# Substitutions in a minibinder against a DUF2237 domain-containing protein

A phenylalanine on a target loop, next to a methionine, offered the most distinctive foothold of this site. The target was a DUF2237 domain-containing protein, and the binder an 86-residue minibinder. Every structure and binding effect described here was predicted by computation, not measured.

Target sequence: MENSRNVLGNELEICCGSPVTGWYRNGKCETNLSDRGAHVICAEMTAEFLEFTKAQGNDLSTPAPMFDFPGLQPGDRWCLCASRWKEALDAGVAPPVVLPATEESALNYVSLEELKQNALDV

Starting binder: PLSERERRVIEEALRELRRRGAEYGIQVASPYDEREGRYVVALMVHGPDLSKEEALRIARRILEAYLRRRGQPVLLERIVFLVYNQ

Computed backbone of the complex, before any changes:
């Protein structure tokens, strides 16, 4: 059984436990073939991104209690769909990313350089 | 309110929707609203490959086909949809 790896080649770290995130709702941005969105990029929400992605059809702000989703606010960390992060990057509004908590398959969608240029505290 | 039989038929249709919806990246929650006598069918669409409008069309088609097969297509009128995207 292999442990999930981050984009730095190390063991994948917790992205956020409050609100709990991840495809498996275990706080990690782990994925599998059933995760059609590839929720692998750990990002810290900004108001600008939340407004942008909602306008693109990805409403992360509105609660969905039936799915235990409270809605996100700026400062929350979340496992984003990789193509939604790329979409924001192309529009100049990508939220900052947490590289140790970003799962390695994110590199199928964006370069490590793009992630590093948008990483928290680098 | 829905009869016990009618609720069982809708619950069967909802199990079919959960099974088939997973193939499209659609996650389903379907509480019964006792006050209104109807099911609230919430759909969470994961990823950008399927629009909310397309997901709704798929879900309605699956439920309608099942209910028609059971001789009870009118029960679709007892279902309201909410659609989310992540």
């Amino acid at each position: 059984m292999e442990n999930s790896r981050n984009v730095l080649g190390n063991e994948l770290e917790i992205c956020c436990g409050s609100p709990v995130t991840g495809w498996y709702r275990n706080g990690k941005c782990e994925t599998n073939l059933s995760d059609r969105g590839a929720h692998v990029i750990c990002a810290e929400m900004t108001a600008e991104f939340l407004e942008f992605t909602k306008a693109q059809g990805n409403d992360l702000s509105t609660p969905a209690p039936m799915f235990d989703f409270p809605g996100l606010q700026p400062g929350d960390r979340w496992c984003l769909c990789a193509s939604r992060w790329k979409e924001a990057l192309d529009a100049g509004v990508a939220p900052p990313v947490v590289l140790p908590a970003t799962e390695e398959s994110a590199l199928n969608y964006v370069s490590l350089e793009e992630l590093k240029q948008n990483a928290l505290d680098v | 309110p829905l009869s016990e039989r009618e609720r069982r038929v809708i619950e069967e249709a909802l199990r079919e929707l959960r099974r088939r919806g997973a193939e499209y990246g659609i996650q389903v929650a379907s509480p019964y609203d006792e006050r209104e006598g109807r099911y609230v069918v919430a759909l969470m669409v994961h990823g950008p490959d399927l629009s909310k409008e397309e997901a709704l069309r798929i879900a309605r088609r699956i439920l309608e086909a099942y209910l028609r097969r059971r001789g009870q297509p009118v029960l679709l009128e007892r279902i309201v949809f909410l659609v989310y995207n992540q």

That phenylalanine, target F67, initially lay against binder Q27, A29, A42, M44 and Y84. Each mutant was compared with the parent sequence, meaning the best design up to that point.

## Q to L at position 86

The predicted call on this substitution was sharply reduced binding. Binder Q86, the terminal residue, had rested on target F69 and hydrogen-bonded through its backbone to target H39. The mutant yielded no reliable pose, so any need for a polar side chain was only an inference.

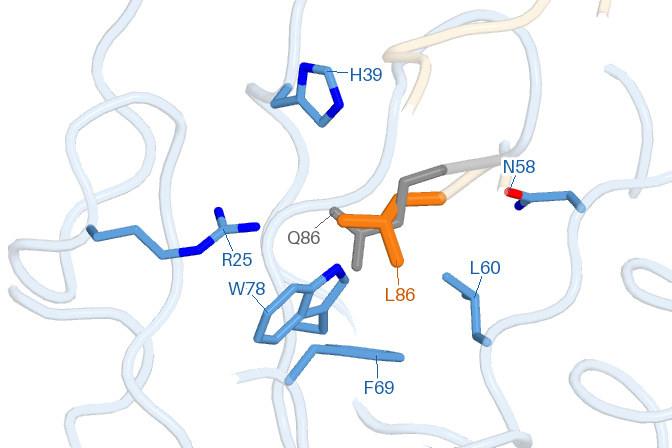
Q to L at position 86 near target H39, L60 and F69, with the old side chain gray, the new one orange and target residues blue. Throughout, dashed lines are the polar contacts of just the one model drawn; only those that persist from model to model count as bonds in the text.

## P to E at position 31

My read of the prediction for glutamate was a probable gain in affinity, and it was carried forward. Both residues touched target M66 from the first strand. Binder H46 gained a hydrogen bond to target H39, and binder N85 a backbone one to target D59, while binder Q27 left target F67. Removing proline, which suits strands poorly, may have let the sheet settle.

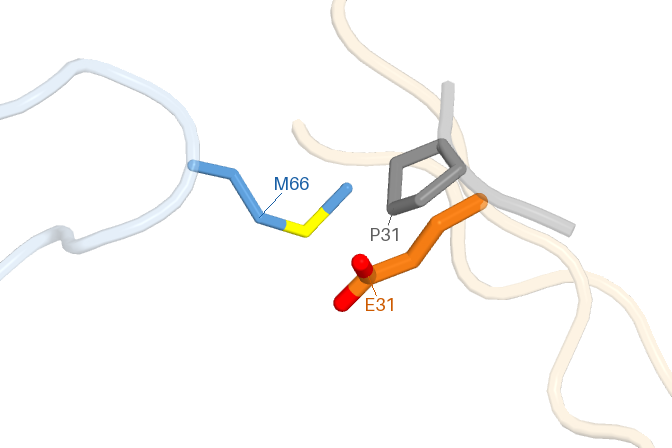
P to E at position 31, beside target M66.

## A to V at position 42

With valine here, predicted affinity fell steeply. Binder A42, on the second strand, had nestled against target M66 and F67. No dependable pose emerged for the mutant; a branched side chain was probably too bulky.

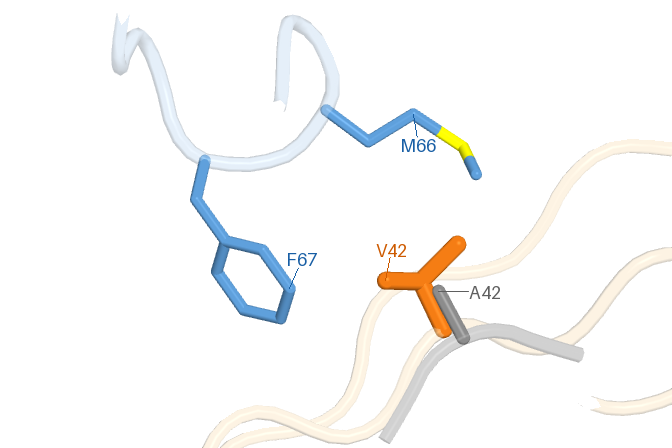
A to V at position 42, with target M66 and F67.

## Q to H at position 86

Computationally, the histidine mutant bound favorably compared with the parent sequence, and replaced it. Binder H86 kept glutamine's contacts with target H39, L60 and F69 and added a hydrogen bond to the target D59 backbone, although binder N85 lost its own bond there. A compact ring able both to pack and to hydrogen-bond seemed to suit this spot.

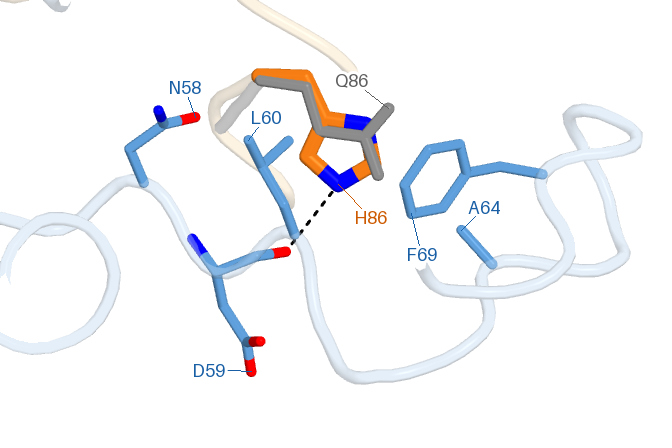
Q to H at position 86, among target D59, L60 and F69.

## Y to I at position 84

The isoleucine mutant's modelled affinity was lower. Binder Y84, on the third strand, had spanned target A64 and F67, whereas isoleucine reached only F67. Binder H86 also lost its backbone bond to target H39. The shorter side chain apparently covered too little of the loop.

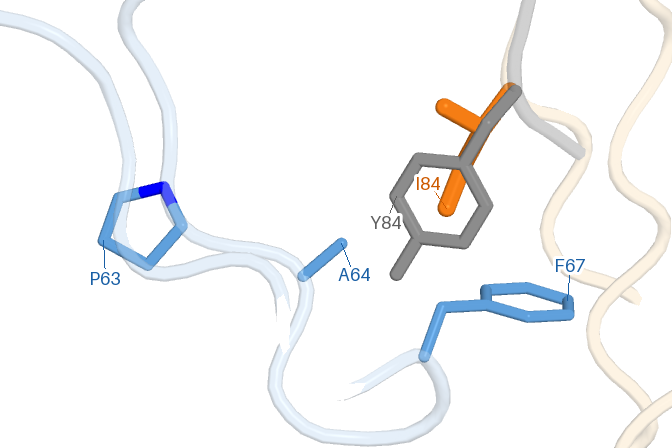
Y to I at position 84, facing target P63, A64 and F67.

## M to W at position 44

For tryptophan, the prediction was much weaker binding. It kept methionine's contact with target F67 and added F69, and binder Q27 returned to F67. However, binder N85 lost its hydrogen bond to target R84, and binder H86 those to target H39 and D59. The large ring probably displaced the binder's tail.

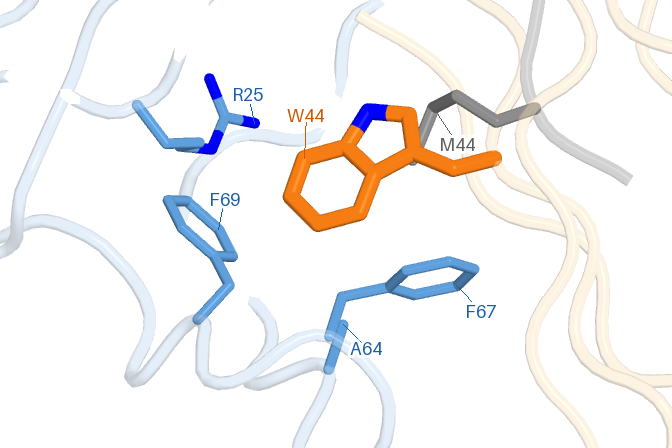
M to W at position 44, near target A64, F67 and F69.

## A to S at position 42

I read the serine prediction as a likely loss in affinity. Unlike alanine, serine touched target F67 but not M66, and binder V40 also came away from M66. Taken with valine, this suggested a position that needed to be both small and nonpolar.

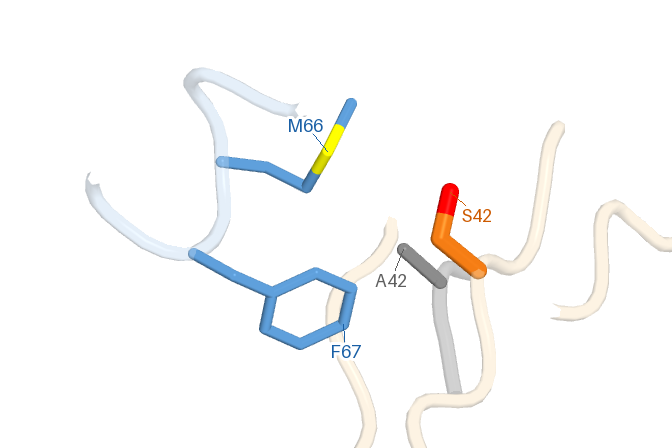
A to S at position 42, next to target M66 and F67.

## P to Y at position 48

Tyrosine in this binder loop raised predicted affinity, and the mutant became the parent sequence. Proline had only grazed target S83 and R84; tyrosine lay against the helical R84 and E87 and hydrogen-bonded to them. Binder Q27 also met target W23, and binder D49 formed a salt bridge with target R36. A ring with a polar tip plausibly matched those long, charged helix side chains.

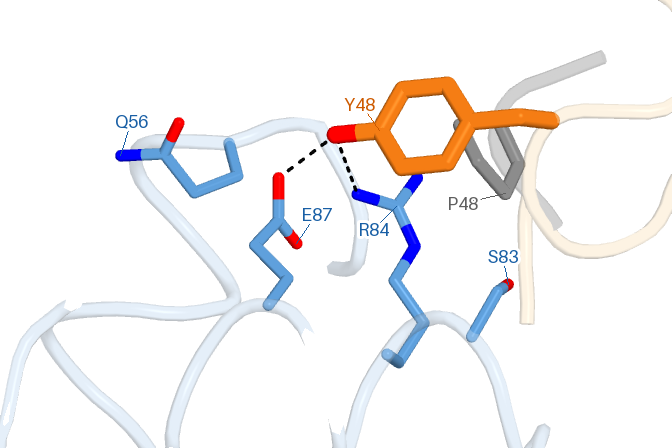
P to Y at position 48, with target Q56, S83, R84 and E87.

## Q to M at position 27

In the model, the methionine mutant bound comparably to the parent sequence, so glutamine stayed. Methionine kept the first strand's contact with target W23 and added F67, while binder K52 lost a hydrogen bond to the target G57 backbone. The extra nonpolar contact brought no evident net benefit.

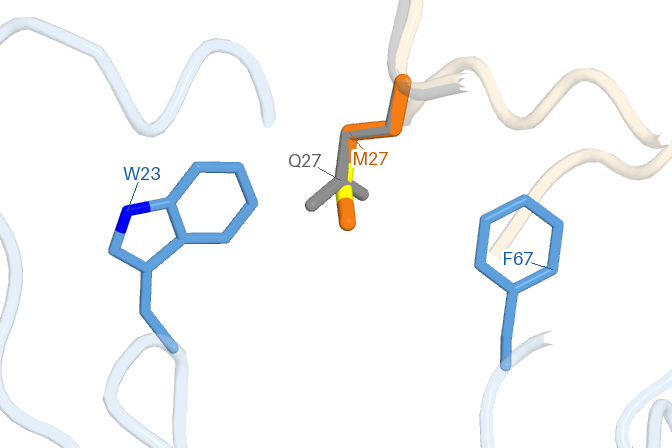
Q to M at position 27, near target W23 and F67.

## Y to W at position 84

This mutant's computed affinity was far lower. Tryptophan still covered target A64 and F67, but binder Q27 shifted from target W23 to F67. Binder H46 lost its hydrogen bond to target H39, and binder Y48 lost its bond to target R84 while meeting S83. The wider ring may have shifted the whole binder.

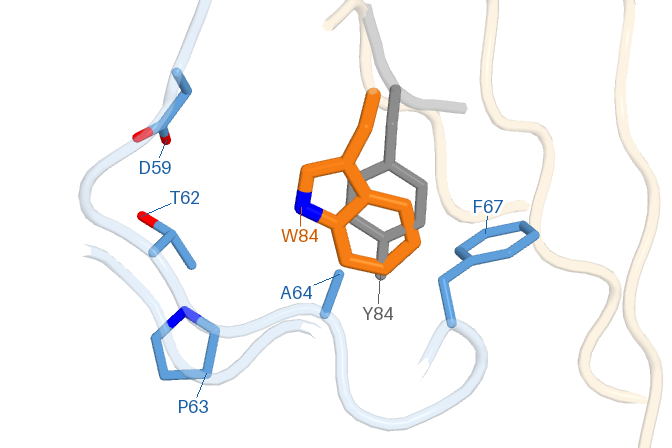
Y to W at position 84, against target P63, A64 and F67.

## G to L at position 47

The predicted verdict on leucine was greatly reduced binding. Binder G47 had only brushed target C81, S83 and R84, and the mutant had no trustworthy pose. The loop may have lacked room for a side chain or needed glycine's backbone freedom.

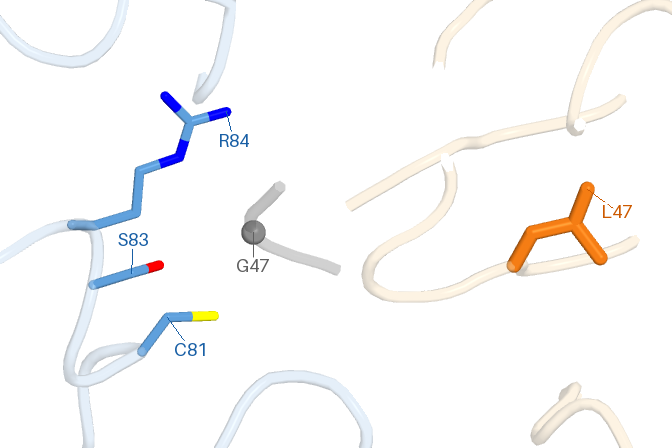
G to L at position 47, laid onto the earlier design's pose beside target C81, S83 and R84.

## D to A at position 49

My reading was that alanine made no real difference to predicted affinity, and aspartate stayed. The binder loop lost its salt bridge and most of its contact with target R36, and binder K52 released target G57. These interactions apparently contributed little, as is common for exposed polar pairs.

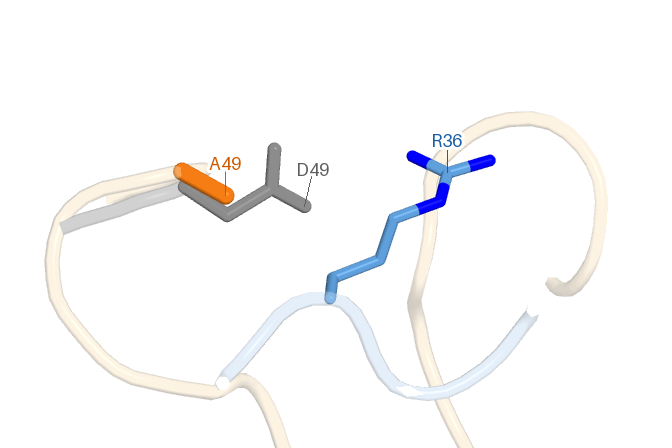
D to A at position 49, opposite target R36.

## N to Q at position 85

Lengthening this third-strand side chain made expected affinity drop sharply. Binder N85 had hydrogen-bonded to target R84, which glutamine merely skimmed. Binder Y48 traded packing on target E87 for S83, and binder Q27 and K52 lost target W23 and G57, respectively. The extra methylene probably put the amide out of register.

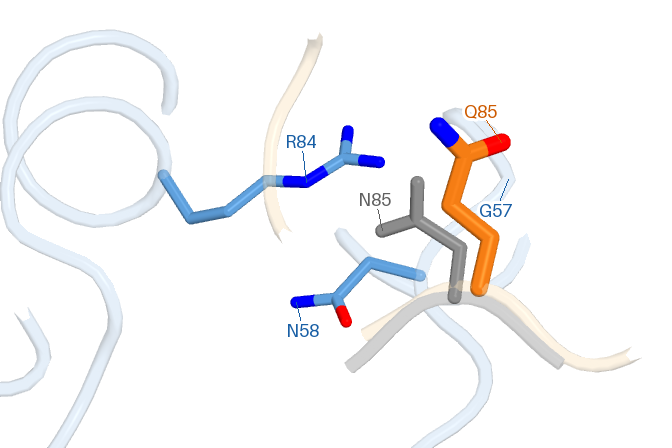
N to Q at position 85, near target G57, N58 and R84.

## A to T at position 22

Computationally, the threonine mutant bound about as well as the parent sequence and was not kept. From the binder's first helix, either residue scarcely reached target R36.

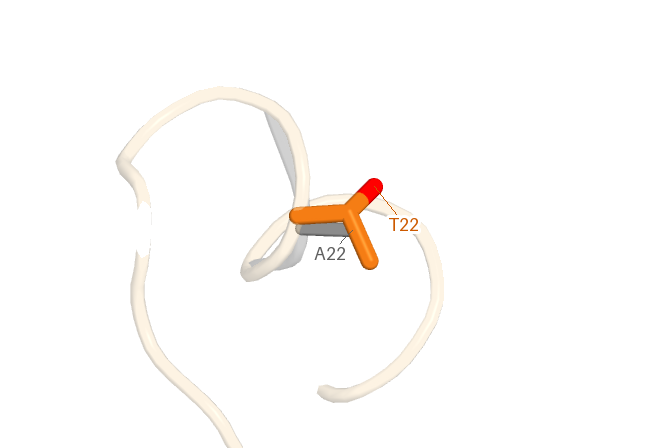
A to T at position 22, with no target residue close enough to draw.

## H to P at position 46

The proline mutant appeared far weaker in predicted affinity. Binder H46 had leaned on target W23 and H39 and hydrogen-bonded to the latter; proline touched only R36. Binder Y48 also lost its bond to target R84 and met S83. Losing the aromatic ring and constraining the loop could both have mattered.

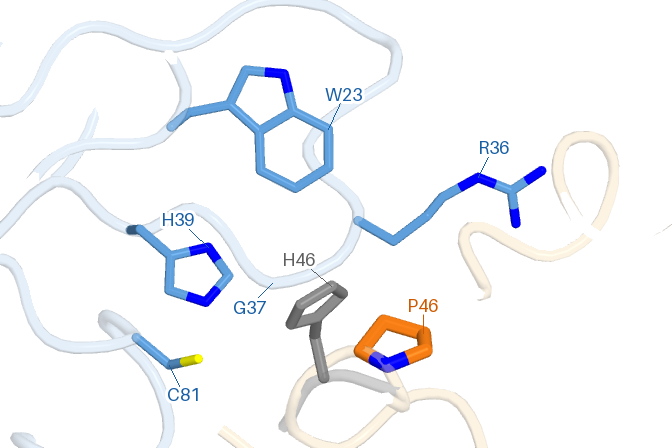
H to P at position 46, with target W23, R36 and H39.

## E to L at position 31

For leucine, the predicted call was unchanged binding, so glutamate remained. Both sat against target M66. This suggested that the earlier gain came from removing proline rather than adding charge.

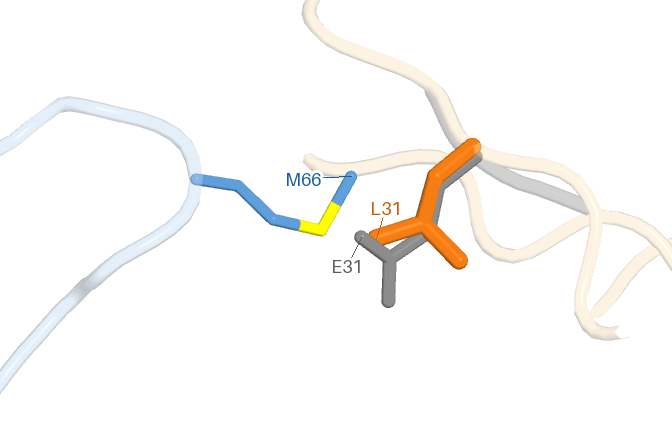
E to L at position 31, alongside target M66.

## A to G at position 22

I took the glycine prediction to mean essentially unchanged affinity, and alanine stayed. The binder's faint contact with target R36 disappeared, consistent with a peripheral position.

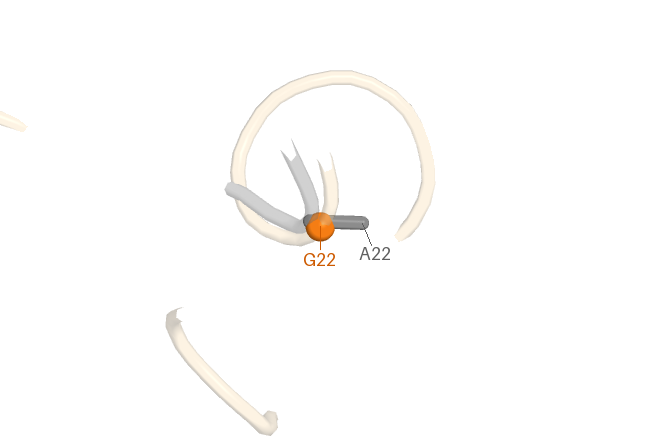
A to G at position 22, with no target residue near enough to show.

## H to K at position 86

With lysine at the binder's terminus, predicted affinity fell. It kept histidine's contacts with target H39, D59, L60 and F69 and added a hydrogen bond to the target T62 backbone. Binder K52 released target G57, but that had also happened in neutral mutants. The contacts therefore did not explain the loss.

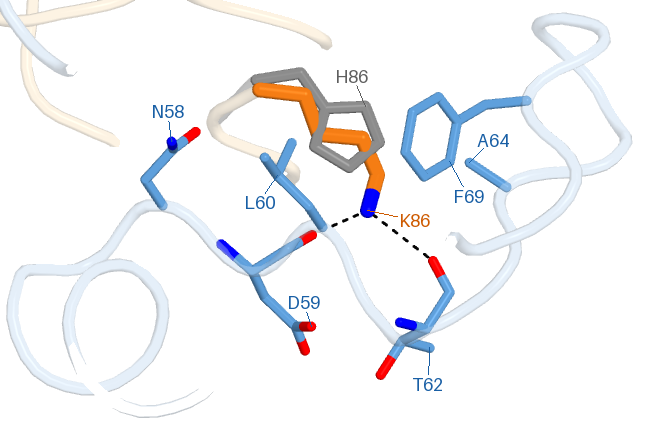
H to K at position 86, among target D59, L60, T62 and F69.

## E to D at position 23

In the computation, the aspartate mutant bound much like the parent sequence, which was retained. This binder helix position hydrogen-bonded to target R36 through its backbone in both, so side-chain length probably mattered little.

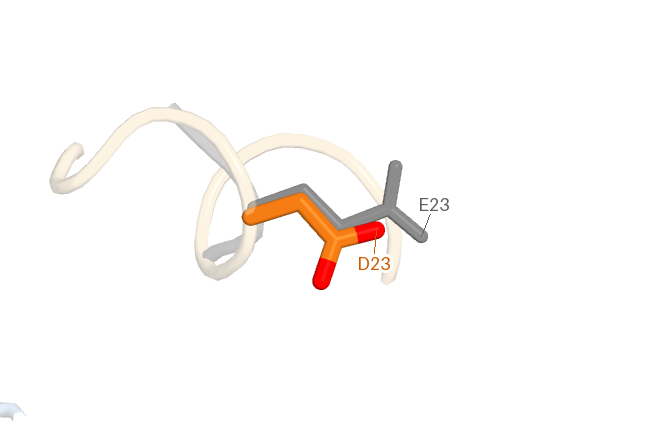
E to D at position 23, with no target residue close enough to include.

## The final design

The best design combined P to E at position 31, Q to H at position 86 and P to Y at position 48. It was predicted to bind far better than the start, with a confidently modelled interface.

Final binder: PLSERERRVIEEALRELRRRGAEYGIQVASEYDEREGRYVVALMVHGYDLSKEEALRIARRILEAYLRRRGQPVLLERIVFLVYNH

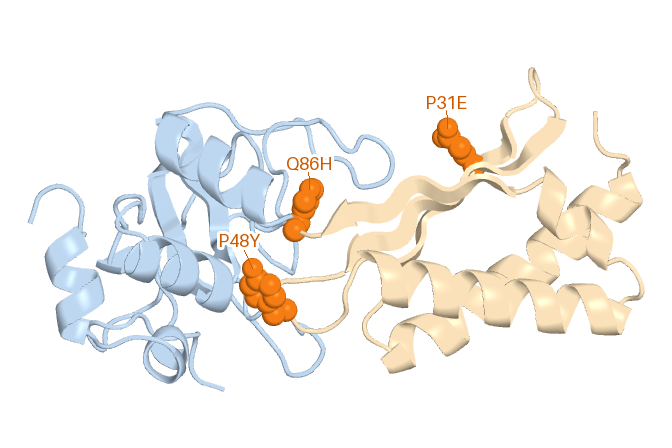
The final complex, with the target pale blue, the binder pale orange and side chains that differ from the start as orange spheres.

## What the predictions favored

Around target A64, M66 and F67, the predictions favored closely fitted side chains: a small nonpolar alanine at binder position 42, methionine over tryptophan at 44, and tyrosine over isoleucine or tryptophan at 84. Binder position 31 accepted glutamate or leucine, with proline best avoided.

Around that patch, they favored side chains combining shape with hydrogen bonding: binder H46 at target W23 and H39, binder Y48 at target R84 and E87, the short binder N85 at target R84, and binder H86 at target D59, L60 and F69. Binder G47 was best left as glycine, while binder positions 22, 23, 27 and 49 tolerated the substitutions tried.

The main things to avoid were added bulk at binder positions 42, 44, 47, 84 and 85, proline at 46, and leucine or lysine at 86. Extra contacts alone did not ensure better predicted binding.